Nanobody design against a Ponticaulis response regulatory domain-containing protein

The target is a response regulatory domain-containing protein from Ponticaulis, possibly a single domain of it.

Target sequence: MTGPFSGHALLVEDNTIIALDVADMLESMGAAQVHVANNCDEAMDILNNHPIAYAVVDVMLDGQTCEPVALSLSQQAIPFIYASGMNELQASLPEAPNVTKPYSPDALLSALENSIRRGWDLKPA

Starting nanobody (the binder), numbered sequentially along the chain: QVQLVETGGGLVQPGGSLRLSCTASGFTDDIVVMTWYRQAPGKQRELVAVINLRFDLTNYTDSVRGRFTISRDNTKNMVYLQMNSLKPEDTAVYYCNVNRGSSWGQGTQVTVSS

Here is the predicted structure of the unmutated complex.
């Protein structure tokens, strides 16, 4: 049975080795295509040009915070999770589940499942 | 081939209600997100409401939260915007959009005036 995490996934991750590993996990969960962005501008371009169904976002890209992507995902009701340590999340970021690196496929799936349950919360955090 | 058709606009008194409809056709990709935008004269187009059709998730801009409700029909290709407690600042042309794409319809005018 194909789970709810089919379709196009956005993966925001600047480490190529991590990106390949996570893309593999998402494909194993049923993603039809994983779009990898290595920076915030690329992530915004992908989000604007593809039918993204869900996302995994590392907000700490080479010392920069990728807030515009997280805000856009939240505003557009696209479920997503953060891939970072809990203490690294800034108060200005939208609420979303977090998975701490390194993470297992089970942890990734659990966080994504939480994102669709919490995503019917109509208010930004 | 992509077509977006907005209907349901009109002139209404403050405090009144309108229901907008959006029909989308000609898309070859999955329709994941449908969005209502509005544009008042001299202003940029702004997001009003969004529905994620895969997960039935919604969101709203703060100025309409609690007053507007986005919903869909059973086919997932038709979306409604129920607008209650309308205010003069809601006056605008309302547009729907699919997957944040570059295709736009003609929009439907909503005018809230005494």
């Amino acid at each position: 049975m194909t789970g709810p995490f089919s379709g196009h996934a956005l993966l925001v991750e600047d480490n190529t080795i991590i990106a390949l590993d996570v893309a593999d996990m998402l494909e194993s969960m049923g993603a039809a295509q994983v779009h990898v962005a290595n920076n915030c501008d690329e992530a915004m371009d992908i989000l604007n040009n593809h039918p993204i169904a869900y996302a995994v976002v590392d907000v700490m890209l080479d010392g920069q915070t990728c807030e515009p992507v997280a805000l856009s995902l939240s505003q557009q009701a696209i479920p997503f999770i953060y891939a970072s340590g809990m203490n690294e999340l800034q108060a200005s970021l939208p609420e979303a589940p977090n998975v701490t690196k390194p993470y297992s496929p089970d942890a990734l799936l659990s966080a994504l499942e939480n994102s669709i349950r919490r995503g019917w919360d109509l208010k930004p955090a | 081939q992509v077509q977006l058709v907005e209907t349901g606009g009109g002139l209404v008194q403050p405090g009144g209600s309108l229901r907008l409809s959006c029909t989308a056709s000609g898309f070859t990709d999955d329709i994941v997100v449908m969005t209502w935008y509005r544009q008042a004269p001299g202003k940029q187009r702004e997001l009003v409401a969004v529905i994620n059709l895969r997960f039935d998730l919604t969101n709203y801009t703060d100025s309409v939260r609690g007053r507007f409700t986005i919903s869909r029909d059973n086919t997932k290709n038709m979306v409604y915007l129920q607008m209650n407690s309308l205010k003069p600042e809601d006056t605008a042309v309302y547009y729907c959009n699919v997957n944040r794409g570059s295709s736009w319809g003609q929009g439907t005018q909503v005018t809230v005036s005494s």

All structures and binding outcomes here are computed, and none is measured.

The first mutant changes the binder by V33T, T58I and R100N. Set against the baseline, at this point the starting design, it is predicted to bind tighter. In CDR3, R100 hydrogen-bonds to target Q76, whereas the shorter N100 bonds to target N48 and still rests against Q76. T33 in CDR1 only grazes target Q76 and I78, where V33 lay against I78. I58 in CDR2 keeps a faint touch on target A77, and binder V50 gains contact with that residue too. A neutral amide may suit the target's N48 and Q76 amides, but no change can be credited alone. All three carry forward.

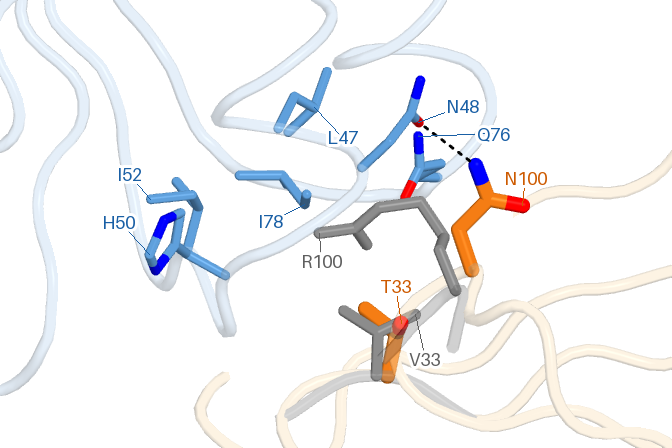
R100N and V33T near target N48, Q76 and I78, with old side chains gray, new ones orange and target residues blue. Each close-up shows one of several predicted models, with close polar atoms joined by dashes; the text follows the consensus of the predictions, so the two can differ.

The next mutant combines N52M, N59Y and N100T. Against the target, it is predicted to perform far worse than the baseline, and the model finds no reliable placement for it. In the baseline, binder N52 and N59 hydrogen-bond to the backbone of target A77 and S74, and N100 to target N48. Replacing these asparagines together plausibly strips out polar anchors, and methionine in particular cannot take over the bond.

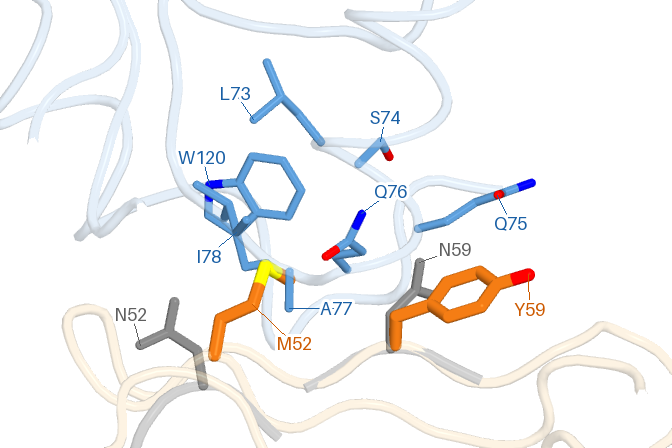
N59Y and N52M, laid onto the earlier pose, near target S74, Q75 and A77.

With L57F and N99W, recognition of the target is expected to deteriorate sharply, leaving the binding position uncertain. Binder L57 normally lies against target P79 and W120, and N99 against target P51. Both replacements are bulky aromatics, so crowding at either site is a possible cause.

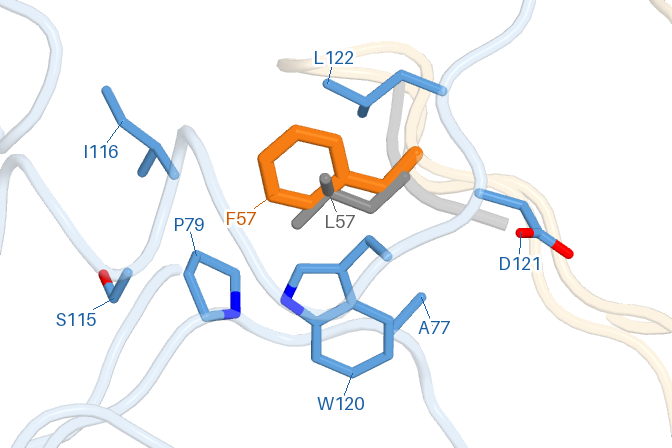
L57F beside target P79, I116 and W120.

The V32A and L57R mutant is predicted to bind much more weakly than the baseline, with no dependable pose. Binder V32 sits against target P51 and A53, and alanine would cover less of that nonpolar surface. Arginine would bring a charge to the P79 and W120 patch of the target that leucine occupies. Either could account for the loss.

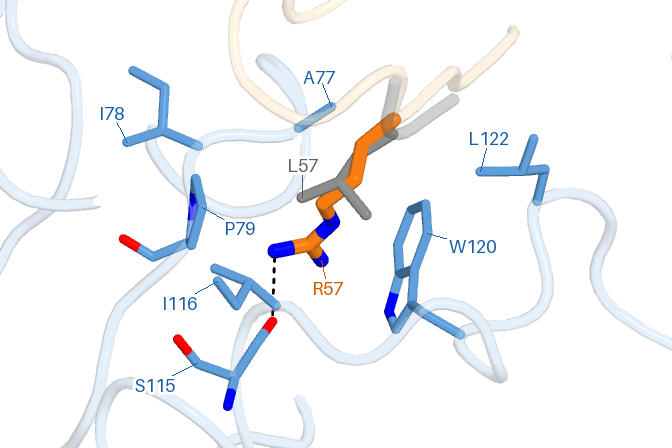
L57R beside target P79, I116 and W120.

On its own, N52R performs worse than the baseline in the prediction. Binder N52 nestles against target A77 and bonds to its backbone. R52 instead bonds to the backbone of target I52 and leans on target Q76 and I78, with the nanobody in a different pose. The long side chain finds new partners, but apparently at the cost of the arrangement that the short amide supports.

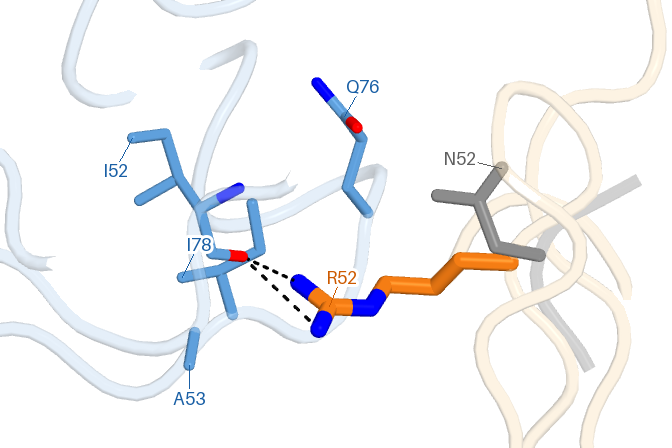
N52R near target I52, Q76 and I78, with the old binder laid onto the new pose.

Should D30I, F55G and N59D be made, predicted recognition falls steeply and no convincing complex forms. Binder D30 only brushes target P51, but F55 covers a hydrophobic patch made of target P4, P79 and I116, which glycine would leave bare. Aspartate at 59 also lacks the amide that can donate a hydrogen bond to the backbone of target S74.

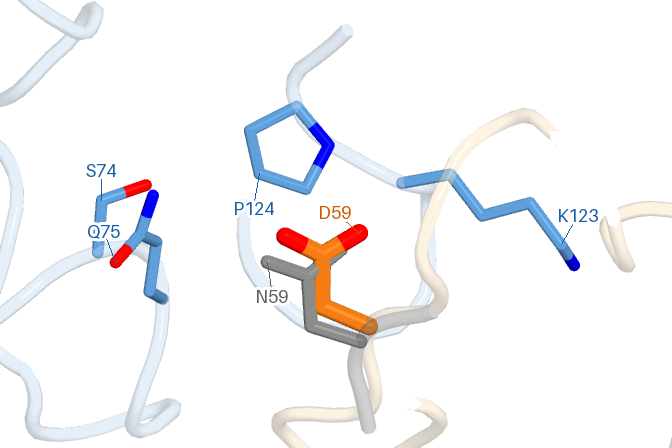
N59D, laid onto the earlier pose, near target S74, Q75 and K123.

For D30F, N52W and N59T, the comparison with the baseline gives far weaker predicted binding and an unresolved pose. Tryptophan may be too large for the spot where binder N52 meets target A77, and threonine may be too short to reach target S74 as N59 does. The effect of a ring at binder position 30, beside target P51, cannot be separated from these.

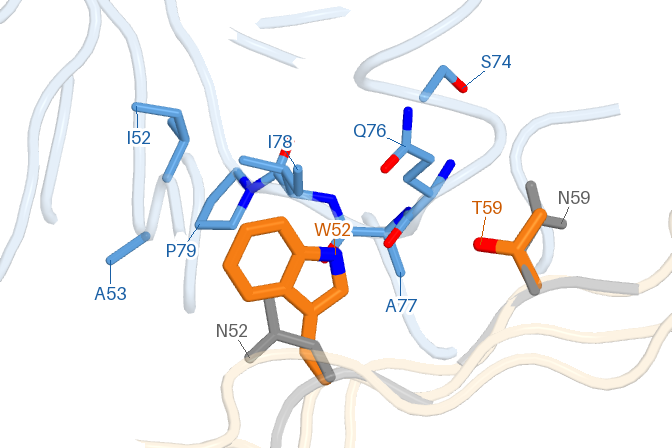
N52W and N59T, laid onto the earlier pose, near target S74, A77 and I78.

The T33H and F55D form is expected to perform far below the baseline, and the model cannot settle it on the target. Binder T33 has only glancing contact with target Q76 and I78. The more obvious suspect is F55D, which swaps a ring for a carboxylate among target P4, P79 and I116, although histidine may contribute.

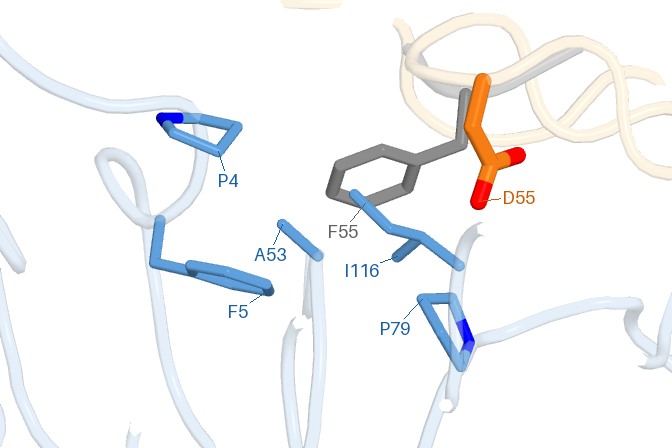
F55D, laid onto the earlier pose, near target P4, F5, P79 and I116.

If V32K alone is made, recognition is predicted to deteriorate severely, with no trustworthy pose. This single change shows that binder position 32 is sensitive. Valine fits against target P51 and A53, and a long, charged lysine is probably a poor match for that nonpolar surface.

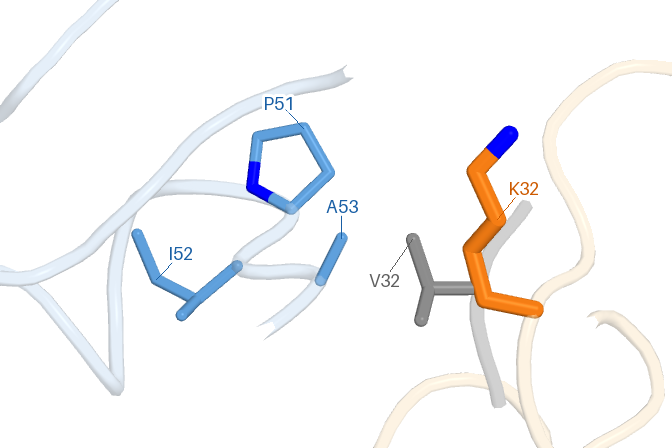
V32K beside target P51, I52 and A53.

D30V, also a single change, gives a mutant modelled to bind far more weakly than the baseline, without a well-defined position on the target. The faint contact between binder D30 and target P51 does not explain so large a loss. The aspartate might help shape CDR1, but that is conjecture.

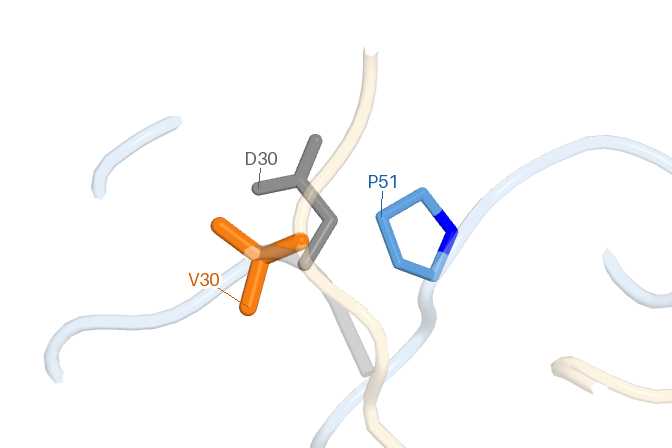
D30V beside target P51.

A mutant carrying V32R, V50I and L57M is predicted to perform much worse than the baseline, and its docking is uncertain. Arginine, like lysine, puts a long cation where binder V32 meets target P51 and A53. The other changes are milder, adding bulk at binder V50 against target Q76 and A77, and flexibility at L57 against target P79 and W120. Neither can be judged separately.

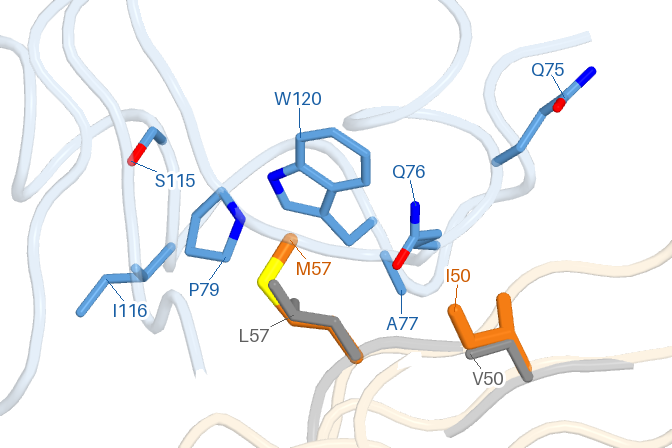
L57M and V50I, laid onto the earlier pose, near target Q76, A77, P79 and W120.

Making V32Q, N52A and N100D is expected to damage recognition badly, and no credible pose emerges. Glutamine places a polar group by target P51 and A53, alanine gives up the side-chain bond to the backbone of target A77, and aspartate adds a charge by target N48 and Q76. Any of these could be responsible.

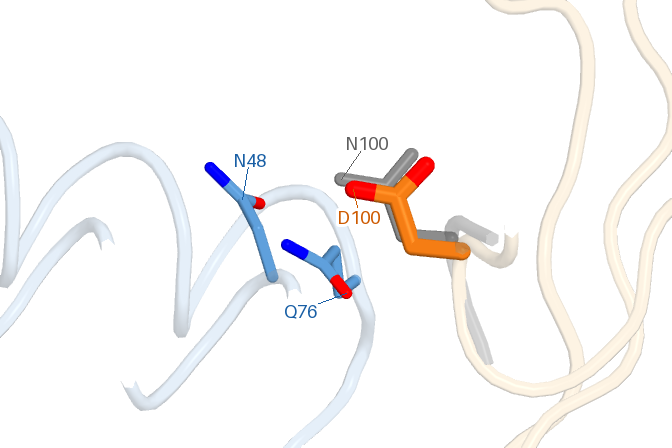
N100D, laid onto the earlier pose, near target N48 and Q76.

The T28I and L53V mutant is predicted to bind tighter than the baseline. Neither binder position, 28 in CDR1 or 53 in CDR2, touches the target consistently before or after, so the contacts do not explain the gain. An indirect effect on loop shape is possible. Both changes join the baseline.

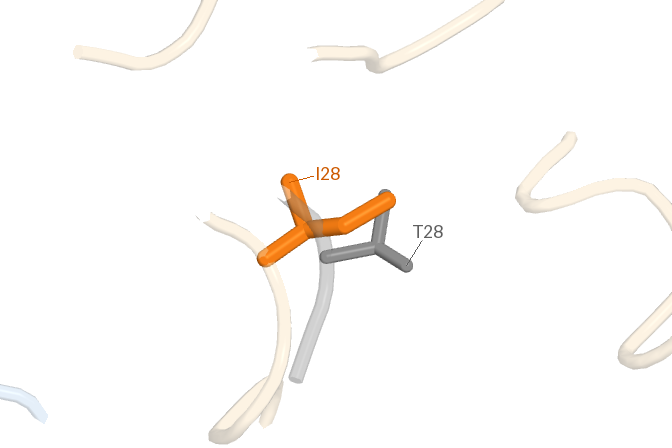
T28I, with no target residue close enough to be drawn.

With D30I, L57F and N59L, predicted performance is far below the updated baseline. Binder D30 now rests on target P51, whereas I30 merely skims target G7, H8 and P51. F57 extends the contact of L57 from target P79 to I116 and W120, and L59 settles on target Q75, which N59 only brushed. Elsewhere, binder N52 loses its close fit on target A77, F55 leaves target F5, and N100 no longer bonds to target N48. The added hydrophobic contact seems to come at the expense of existing anchors.

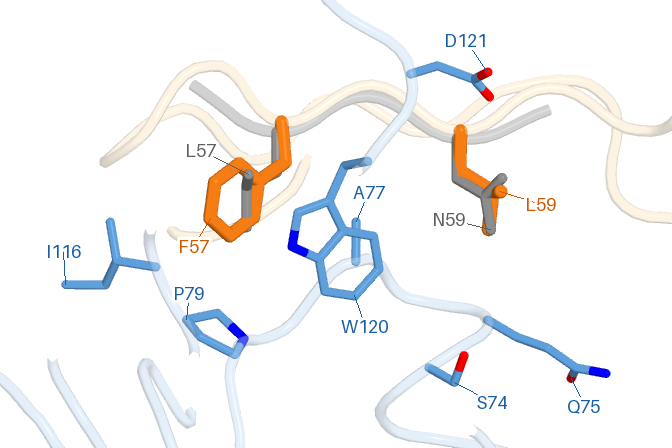
L57F and N59L near target Q75, P79, I116 and W120.

Should V32I, F55L and D56E be made, recognition is predicted to decline drastically, with no clear binding mode. In the baseline, binder V32 meets target P51, I52 and A53, F55 covers target P4, F5, P79 and I116, and D56 has no lasting contact. Each change is conservative, which suggests that shape matters here as well as chemical class.

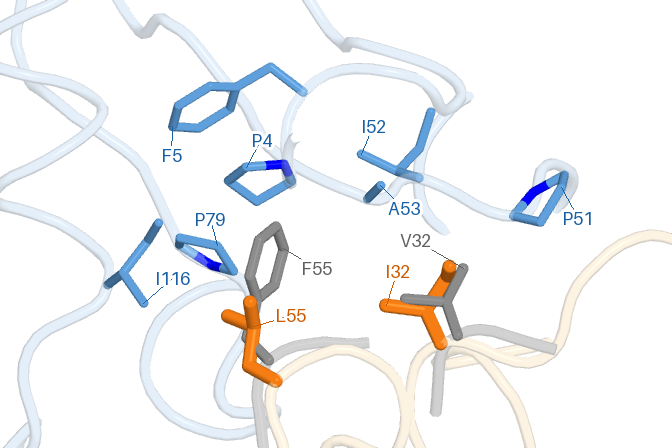
F55L and V32I near target P4, F5, P51, A53 and P79.

The F55M, N59Q and N100S mutant is expected to bind far more weakly than the baseline and cannot be placed with confidence. Methionine lacks the flat face that binder F55 offers target P4, F5 and P79, and serine may not reach target N48 as N100 does. Glutamine lengthens binder N59, which lightly touches target S74, Q75 and L122.

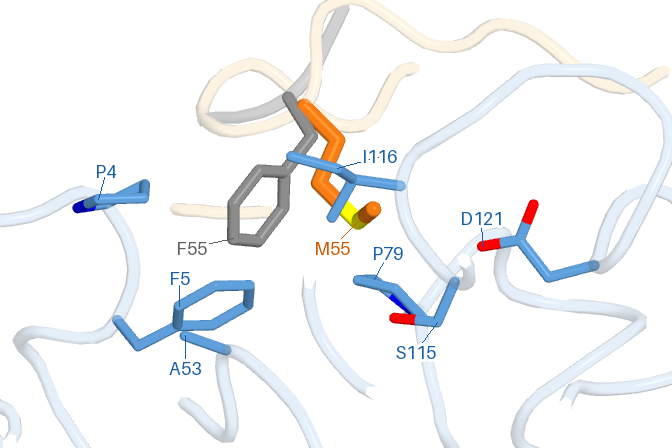
F55M, laid onto the earlier pose, near target P4, F5, P79 and I116.

Against the target, the N59S form is predicted to perform worse than the baseline. The light contacts of binder N59 with target S74, Q75 and L122 give way to no persistent contact for serine, and the pose shifts. Asparagine may therefore help position the nanobody even when its contacts look minor.

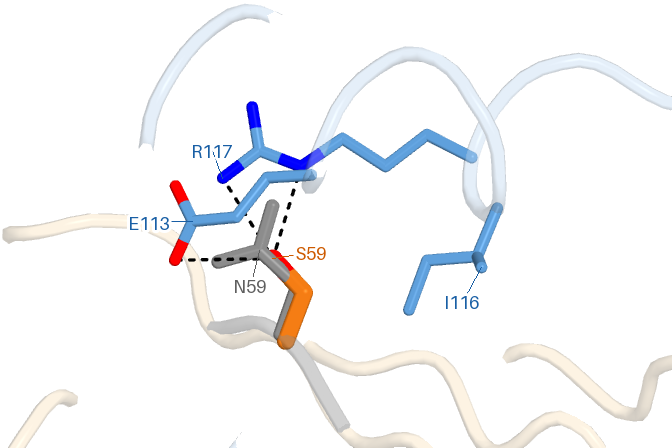
N59S near target E113, I116 and R117, with the old binder laid onto the new pose.

With F55M and D56E, predicted recognition deteriorates greatly and the pose is undetermined. Since binder D56 has no regular target partner in the baseline, losing the F55 ring from target P4, F5, P79 and I116 is the likelier cause. That fits every other replacement of F55, although none is made alone.

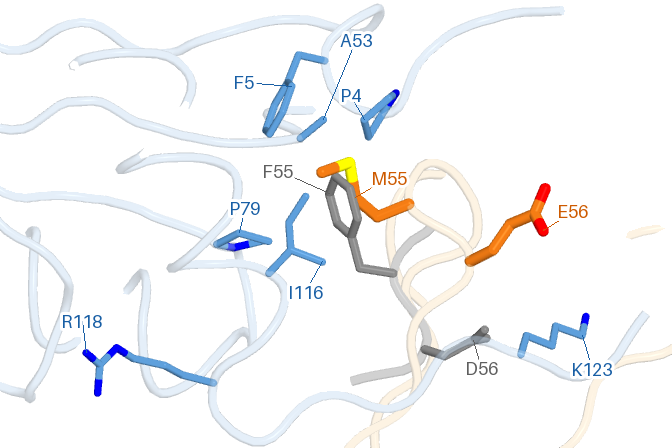
F55M and D56E near target P4, F5, P79 and K123.

The R54I mutant is predicted to bind tighter than the baseline. Binder R54 hydrogen-bonds to target S6 and lies against target A53, while I54 keeps no consistent contact. However, neighboring binder F55 gains contact with target Y54, and N59 forms a hydrogen bond to the backbone of target Q75. Removing the long arginine may let CDR2 seat better, outweighing the lost bond. The change is kept.

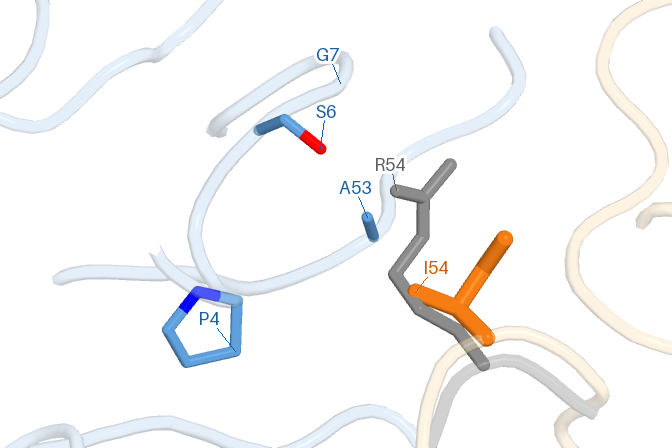
R54I near target P4, S6, G7 and A53.

The best design overall carries T28I, V33T, L53V, R54I, T58I and R100N. Its predicted binding is far better than that of the start, and its modelled interface is moderately confident.

Final sequence: QVQLVETGGGLVQPGGSLRLSCTASGFIDDIVTMTWYRQAPGKQRELVAVINVIFDLINYTDSVRGRFTISRDNTKNMVYLQMNSLKPEDTAVYYCNVNNGSSWGQGTQVTVSS

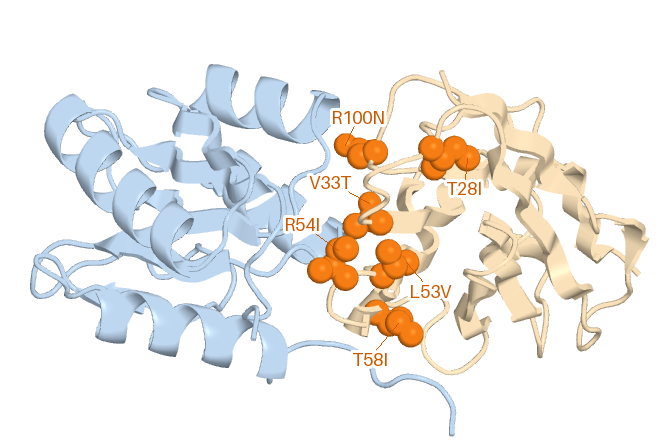
The whole final complex, with the target pale blue, the binder pale orange and side chains that differ from the start as orange spheres.

The predictions favor a binder that covers the target's nonpolar patches with closely fitting side chains. Phenylalanine at binder position 55 spans target P4, F5, A53, Y54, P79 and I116, with leucine at 57 beside it on target P79, I116 and W120. A compact valine at 32 suits target P51, I52 and A53, and binder D30 and N99 also meet P51.

For polar anchors they favor asparagine, with binder N52 bonding to the backbone of target A77, N59 to the backbone of target Q75, and N100 to target N48. Binder V50 supports these against target Q76 and A77. The final model also engages the target's tail, though no mutant isolates its contribution: binder I58 and Y60 make backbone hydrogen bonds with target D121, R65 forms a salt bridge with D121, and D56 forms another with target K123.

The single changes argue against lysine at binder position 32, valine at 30, arginine at 52 and serine at 59, and they favor isoleucine over arginine at 54. The combined mutants suggest, less directly, avoiding loss of the F55 ring, replacement of L57, and extra bulk that disturbs the asparagine anchors.